Q: A tyrosine on one of the target's strands lies against the binder's fourth helix. What surrounds it? The target is a putative GNAT family acetyltransferase from Acetoanaerobium, and the partner is a 78-residue minibinder.

Target: MHKDINNQLSKLQIREILEEDAVITLKLVLEMADESDNYPFTSEDYAMSIENQRSFINYMNSLDNCIFLGAFIENELCGILYLEGGRRQRTHHICNLGMGVKKEYWNNKIGSALMSKAMEFVYDSEHIAKIDLQVRIDNKYAIALYKKFGFEIEGKNKRALFIDGDFVDYLNMGKVID

Starting binder: SAEEILNQLDPQEVFSFMTDLYEEALREGYTVDEIREEFREFIGENYDIDLTEEEFEGLFQLASSFAEHLVIMKLANN

Co-folded model of the target and the binder:
């Protein structure tokens, strides 16, 4: 029950996700998967083991053009953001962005807080010159958030997904870092 | 282990291929078995490595976990 969201938000901490956060991070990813219903199933959820989650966290933390952030209210993980940079010399300057916030925390500026922390990392880096992302065209809240942070629409992938009998378009958005 | 096998390969190439395959699977309605066999073909075509079925399945599950992570984030609402 969220009786006092302003008090909860005063305790918001954005920090890097560490290997010891694997269990709570996996739990959040699975909750978001349940909200999304239409991804290809794994009949027993074997792909999302704690060991594989640790591997993902370790991969992200081992690279100078990647970051994996969590939004924590006390000990609850409420949202995540990653930037995944290119591994080859010619694309090392480009990061791909993904973000998700627990539905019960929507409209509480957690997405903005995650984005702000990510941009600190980006501007402190001497390597990153572009951030790319893909977002569903019907996700108007996310698109507005990305535009607020200076992302521009660079293209559209028509019929990128087939969900519940309907095709869904994706927007390709990008931000150049000067 | 699957992590050790992945480190013998190009992890970013593997993850990128699987993420693209997952997105296509969502669009086209591929089964898990179809995804697995496309991944098997990718590994055999791009790497000179001999895997037992258990080793391959471990690698498949690890790569699938990464792809699921990225695709779920695209579908999430903020």
């Amino acid at each position: 029950m969220h009786k006092d969201i302003n008090n909860q938000l005063s305790k918001l901490q954005i920090r890097e996700i560490l290997e010891e956060d694997a269990v709570i991070t996996l739990k959040l990813v699975l909750e978001m998967a349940d909200e999304s219903d239409n991804y290809p199933f794994t009949s027993e959820d074997y792909a999302m083991s704690i060991e594989n989650q640790r591997s993902f966290i370790n991969y992200m933390n081992s690279l100078d053009n990647c970051i994996f952030l969590g939004a924590f209210i006390e000990n609850e993980l409420c949202g995540i953001l990653y930037l995944e940079g290119g591994r080859r010399q010619r694309t090392h300057h480009i990061c791909n962005l993904g973000m998700g916030v627990k539905k019960e925390y929507w409209n509480n500026k957690i997405g903005s807080a995650l984005m702000s922390k990510a941009m600190e990392f980006v501007y402190d880096s001497e390597h990153i010159a572009k951030i790319d992302l893909q977002v569903r065209i019907d996700n108007k809240y996310a698109i507005a958030l990305y535009k607020k942070f200076g992302f521009e629409i660079e293209g559209k992938n028509k019929r990128a997904l087939f969900i519940d009998g309907d095709f869904v378009d994706y927007l390709n958005m990008g931000k150049v870092i000067d | 282990s699957a992590e050790e096998i992945l480190n013998q390969l190009d992890p970013q190439e593997v993850f990128s291929f699987m993420t693209d395959l997952y997105e296509e699977a969502l669009r086209e309605g591929y089964t898990v078995d179809e995804i697995r066999e496309e991944f098997r073909e990718f590994i055999g075509e791009n790497y000179d490595i001999d895997l037992t079925e258990e080793e391959f399945e471990g690698l498949f599950q690890l790569a699938s976990s990464f792809a699921e992570h990225l695709v779920i984030m695209k579908l999430a609402n903020n």

A: That is the target's Tyr82, part of a largely hydrophobic surface with Met32, Phe56 and Ile80. Binder helix 4 runs along it, while helix 2 reaches the target's Tyr39, Tyr59 and Arg87. Every structure and outcome here is a computer prediction, with nothing measured. Each variant builds on the working design, meaning the best one so far.

Q: What happens with L70F+L75R?

A: In helix 4, Leu70 rests on the target's Tyr82, and Leu75 on its Tyr39 and Leu161. Predicted binding is reduced, so the starting binder stays. The model cannot place the variant reliably. A bulky ring at 70 or a charge at 75 could be responsible, but the pair doesn't separate them.

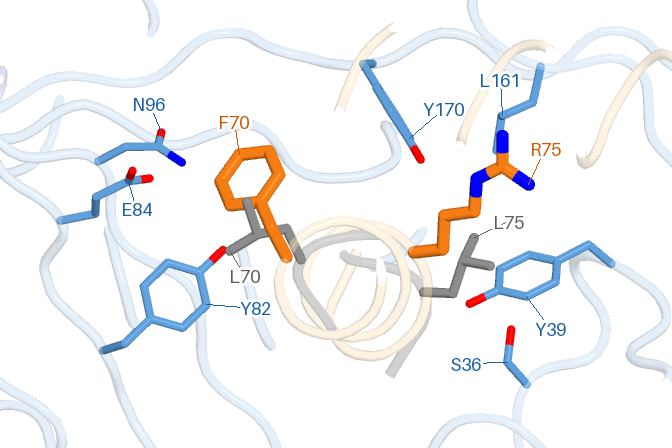
L70F+L75R near target Tyr39, Tyr82 and Leu161, with old side chains gray, new ones orange and target residues blue. The close-ups each come from a single predicted structure, whose polar contacts are dashed; only those that persist from model to model count as bonds in the text.

Q: And Q61W?

A: Gln61, earlier in helix 4, touches the target's Ala47. With tryptophan there, the design is less likely to bind, by the model, and Gln61 stays. No dependable structure emerges, so it is only a guess that the large ring crowds the target's loop.

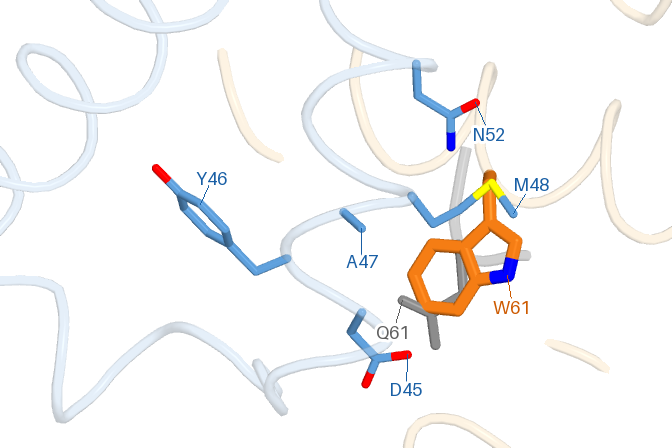
Q61W beside target Tyr46, Ala47 and Met48.

Q: What about H69T?

A: His69 of helix 4 sits against the target's Val29 and Phe56 and hydrogen-bonds to its Gln53. Predicted binding is improved, and H69T enters the working design. Threonine keeps the Gln53 bond and the Phe56 contact, while the binder's Leu70 now reaches Phe56 too. A smaller polar residue may let the helix settle better without giving up the hydrogen bond.

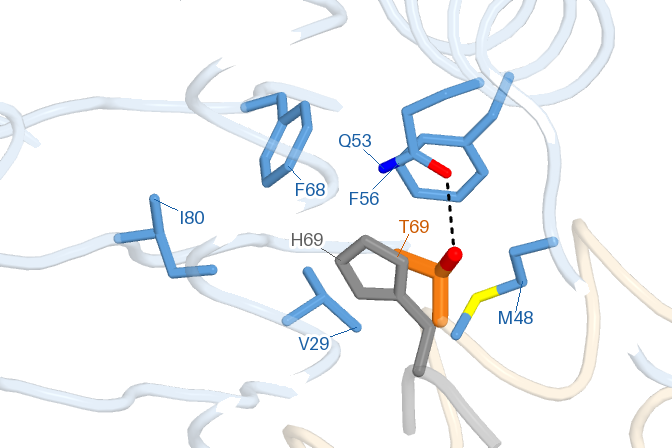
H69T among target Val29, Gln53 and Phe56.

Q: How does M73V fare, one turn along?

A: Met73 reaches into the target among Met32, Phe68, Ile80, Leu81, Tyr82 and Gly98. The model finds this variant more likely to bind, so it is carried forward. Valine touches the target's Ile80, Tyr82 and Met99. A compact hydrophobic side chain may fit these strands while giving up less flexibility than methionine, though the contacts alone don't explain the gain.

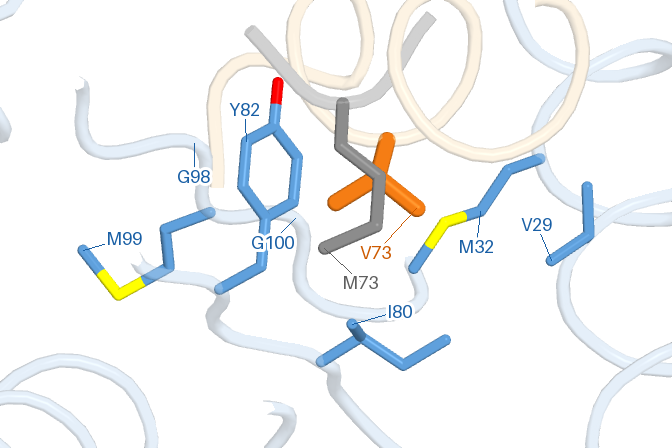
M73V facing target Ile80, Tyr82 and Met99.

Q: What does E68W+K74S do?

A: Both are in helix 4. Glu68 lies along the target's Tyr46, Ala47 and Met48, hydrogen-bonding to the backbone there, and Lys74 hydrogen-bonds to its Gln134. Predicted binding is sharply reduced, and neither mutation is kept. The variant has no trustworthy placement. Losing those polar anchors is a plausible cause, with each mutation's share unknown.

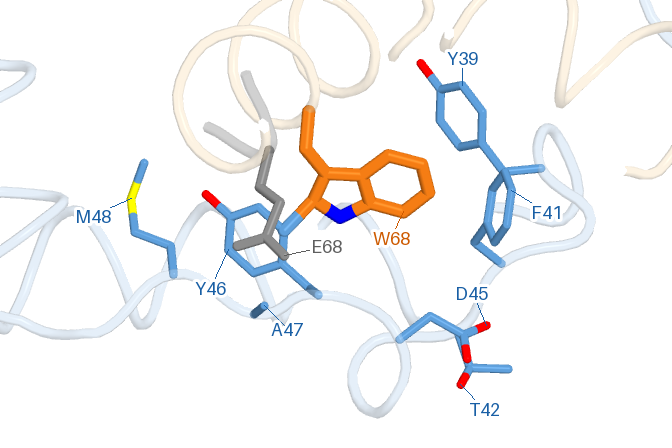
E68W near target Tyr46, Ala47 and Met48.

Q: And E13L+V73E?

A: Glu13 in helix 2 touches the target's Arg87, while Val73 sits on its Ile80, Tyr82 and Met99. By the model, this variant is far less likely to bind, and it is set aside. Its arrangement is uncertain. Burying a carboxylate among hydrophobic residues is costly, which makes V73E the likelier culprit, although this pair cannot prove it.

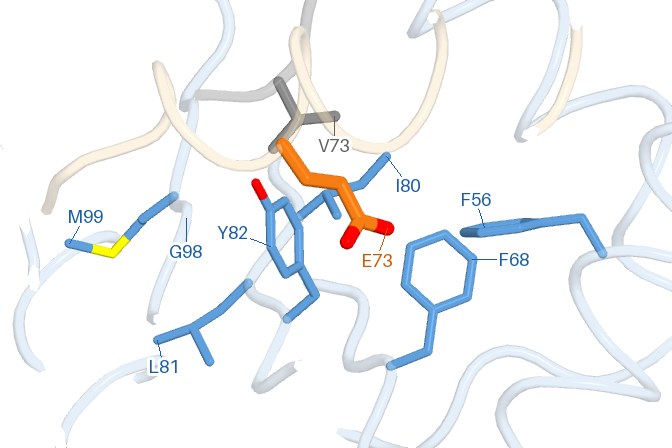
V73E overlaid on the earlier design's pose, with target Ile80, Tyr82 and Met99.

Q: What comes of L62M?

A: Leu62 in helix 4 leans on the target's Asn52. Predicted binding is essentially unchanged, so leucine remains. Methionine only grazes the target's Asn52 and Ser55, suggesting a peripheral position where either side chain serves.

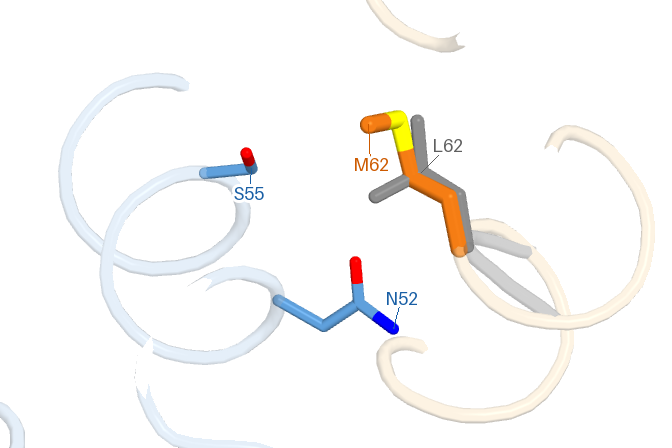
L62M beside target Asn52 and Ser55.

Q: How about E13V+L70V?

A: The binder's Glu13 contacts target Arg87. Its Leu70 lies against target Phe56 and Tyr82, with a hydrogen bond from its backbone to the tyrosine. The pair reduces predicted binding and is dropped. Val70 keeps its hold on Tyr82 but no longer reaches Phe56, and Val13 merely brushes the target's Arg87 and Arg88. Shorter reach at either position could account for the decline.

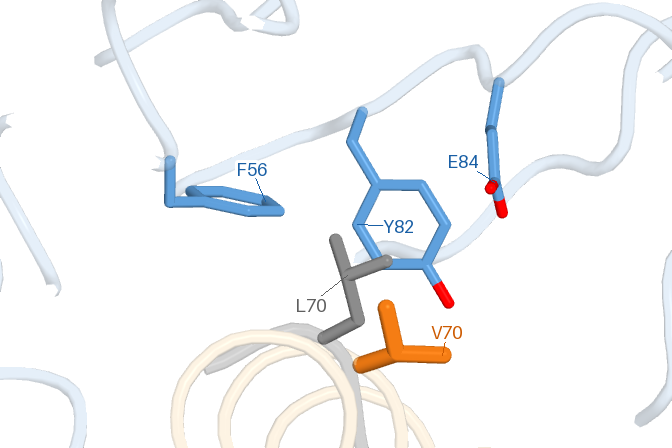
L70V with target Phe56, Tyr82 and Glu84.

Q: What is the prediction for L26I+K74E?

A: Leu26 in helix 2 nestles against the target's Tyr39, Pro40 and Phe41, and Lys74 bonds to its Gln134. Predicted binding is greatly reduced, leaving the working design as it is. The model settles on no reliable complex. Glutamate at 74 might be repelled by the target's nearby Glu84, or isoleucine's branching might fit poorly at 26.

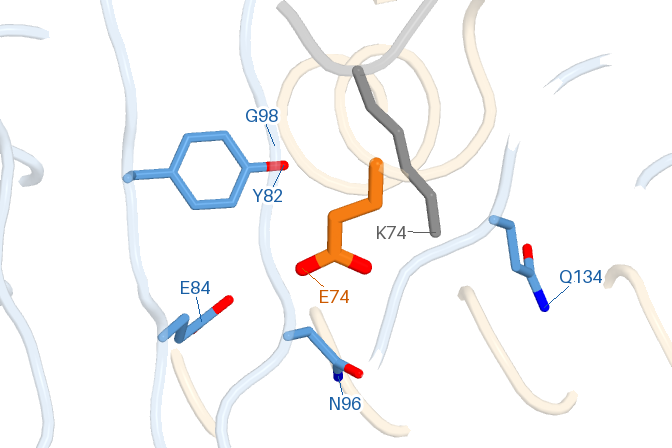
K74E near target Tyr82, Glu84 and Gln134.

Q: And L26K alone?

A: This replaces the same leucine on the target's loop from Tyr39 to Phe41. The variant is less likely to bind, by the model, so Leu26 stays. Lysine leaves that loop and touches the target's Leu161 instead. The loop's aromatic and proline rings probably favor a hydrophobic partner.

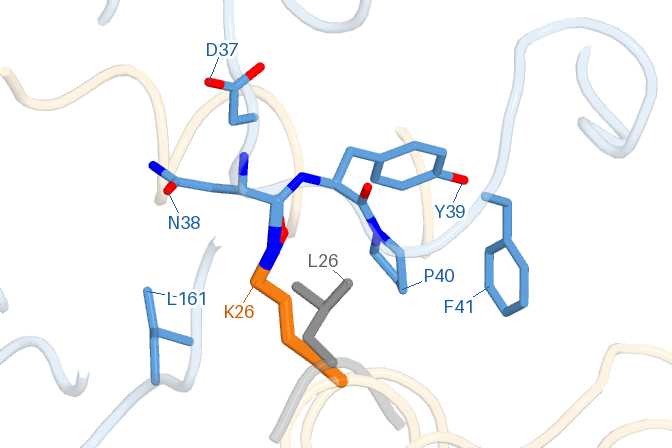
L26K with target Tyr39, Pro40, Phe41 and Leu161.

Q: What about T69I+L75Y?

A: Thr69 hydrogen-bonds to the target's Gln53 and touches its Phe56, while Leu75 rests on its Tyr39. Predicted binding is about unchanged, and the pair is not adopted. Ile69 loses the hydrogen bond but fits against target Met48, Gln53 and Phe56. Tyr75 meets target Tyr170, and its backbone bonds to target Asn38. Both mutations may be neutral, or their effects may cancel.

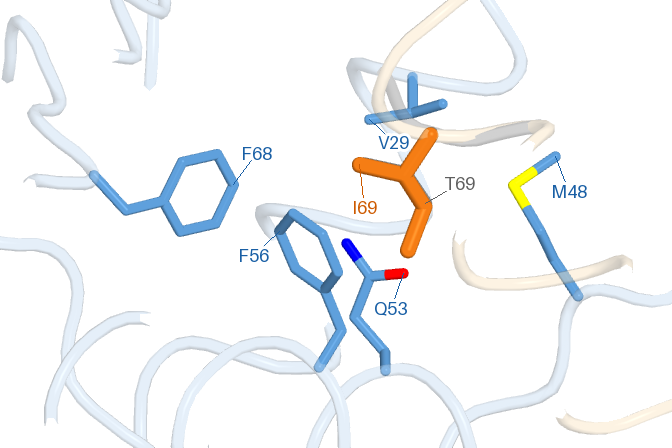
T69I among target Met48, Gln53 and Phe56.

Q: How does E68Y turn out?

A: Glu68 is the binder residue that hydrogen-bonds to the backbone of target Ala47 and Met48. Tyrosine there reduces predicted binding, so glutamate is retained. The ring touches the target's Val29, Leu30, Ala33, Tyr46 and Met48, but the backbone bonds are gone. Broader packing apparently doesn't make up for what glutamate offers this loop.

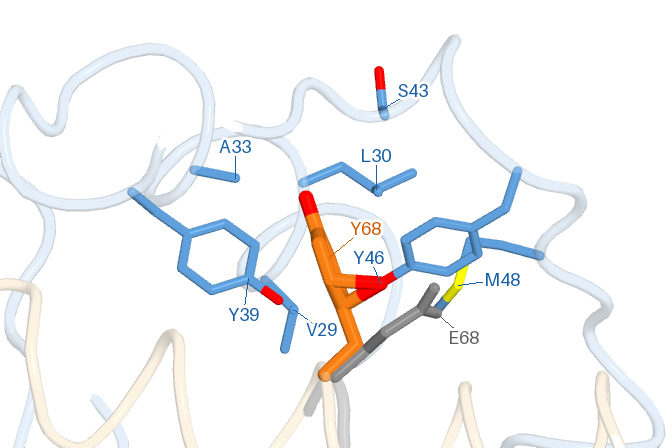
E68Y among target Val29, Ala33, Tyr46 and Met48.

Q: And Y30F?

A: Tyr30, in a binder loop, only skims the target's Phe41. By the model, the variant is about as likely to bind as before, and tyrosine stays. Phenylalanine makes the same faint contact, so the hydroxyl seems to matter little.

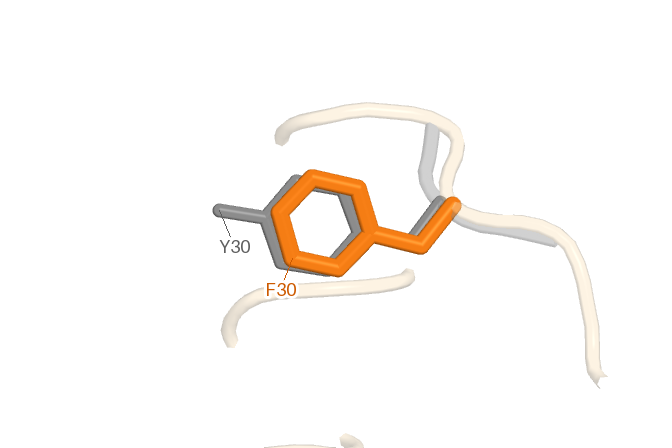
Y30F, with no target residue close enough to be drawn.

Q: What happens with F15V+L75Y?

A: Phe15 in helix 2 lies on the target's Tyr59, and Leu75 on its Tyr39. Predicted binding is greatly improved, and both mutations join the working design. Val15 still touches Tyr59, while Tyr75 lies against target Tyr170. The binder's tail gains contacts too, with Asn77 meeting target Trp106 and Asn78 hydrogen-bonding to target Asn139.

The smaller residue at 15 may relieve crowding, and the ring at 75 may steady the tail. Neither can take sole credit, since neither appears alone and L75Y brings no net gain alongside T69I.

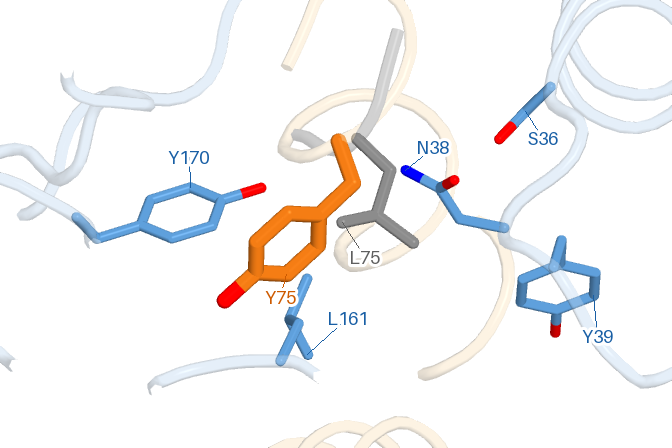
L75Y near target Tyr39, Leu161 and Tyr170.

Q: What does E13L do by itself?

A: In the working design, Glu13 touches the target's Arg87 and forms salt bridges with its Arg87 and Arg88. The mutation leaves predicted binding roughly unchanged and is not kept. Leucine still rests on Arg87, so the salt bridges seem to add little, perhaps because water competes for them. This also points to V73E as the problem in E13L+V73E, though the backgrounds differ.

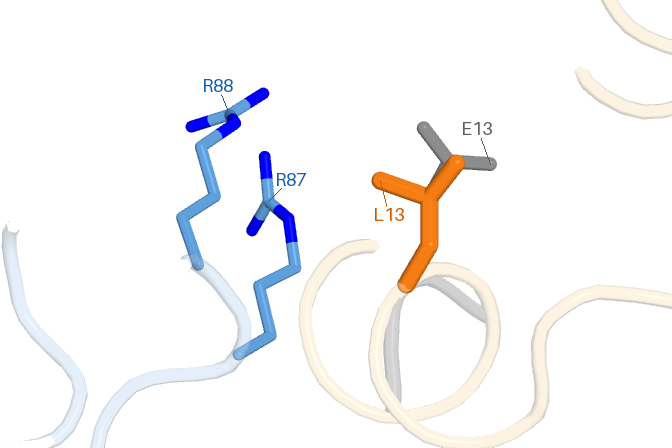
E13L beside target Arg87 and Arg88.

Q: Which design comes out best overall?

A: The one carrying F15V+H69T+M73V+L75Y. Its predicted binding is greatly improved over the start, and the model is confident of its interface.

Its sequence: SAEEILNQLDPQEVVSFMTDLYEEALREGYTVDEIREEFREFIGENYDIDLTEEEFEGLFQLASSFAETLVIVKYANN

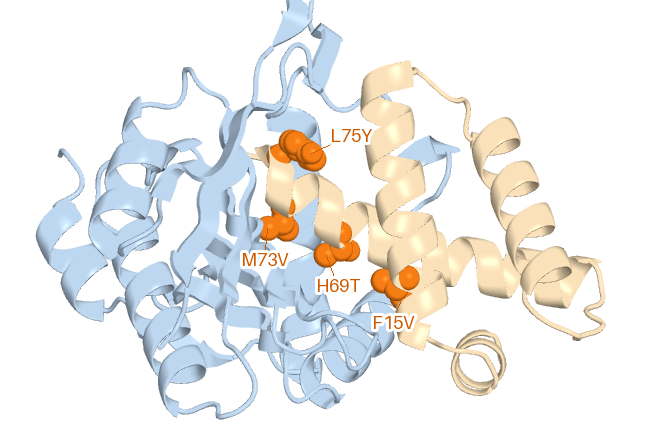
The whole complex, with the target pale blue, the binder pale orange and the side chains of F15V+H69T+M73V+L75Y as orange spheres.

Q: So what does this target want from a binder?

A: The predictions favor a helix with a hydrophobic face of well-matched sizes. Binder Phe66 and Leu70 cover target Phe56, Ile72 and Ala76 meet target Met32, and a compact valine at 73 sits against target Ile80 and Tyr82. Threonine is preferred to histidine at 69, where it bonds to target Gln53. Glutamate suits 68, beside target Met48. Lysine at 74, bonded to target Gln134, looks worth keeping, though it is only ever changed in pairs.

Around that core, the model favors leucine at 26 on the target's Tyr39 and Pro40. It also favors valine at 15 together with tyrosine at 75, facing target Tyr59 and Tyr170 respectively. Binder positions 13, 30 and 62 tolerate the single mutations tried, without benefit.

The predictions argue against large aromatics at 61 or 68, lysine at 26 and, most probably, a buried charge at 73. Both variants that resize Leu70 also lose ground, though each carries another mutation. Close fit appears to matter more here than added bulk.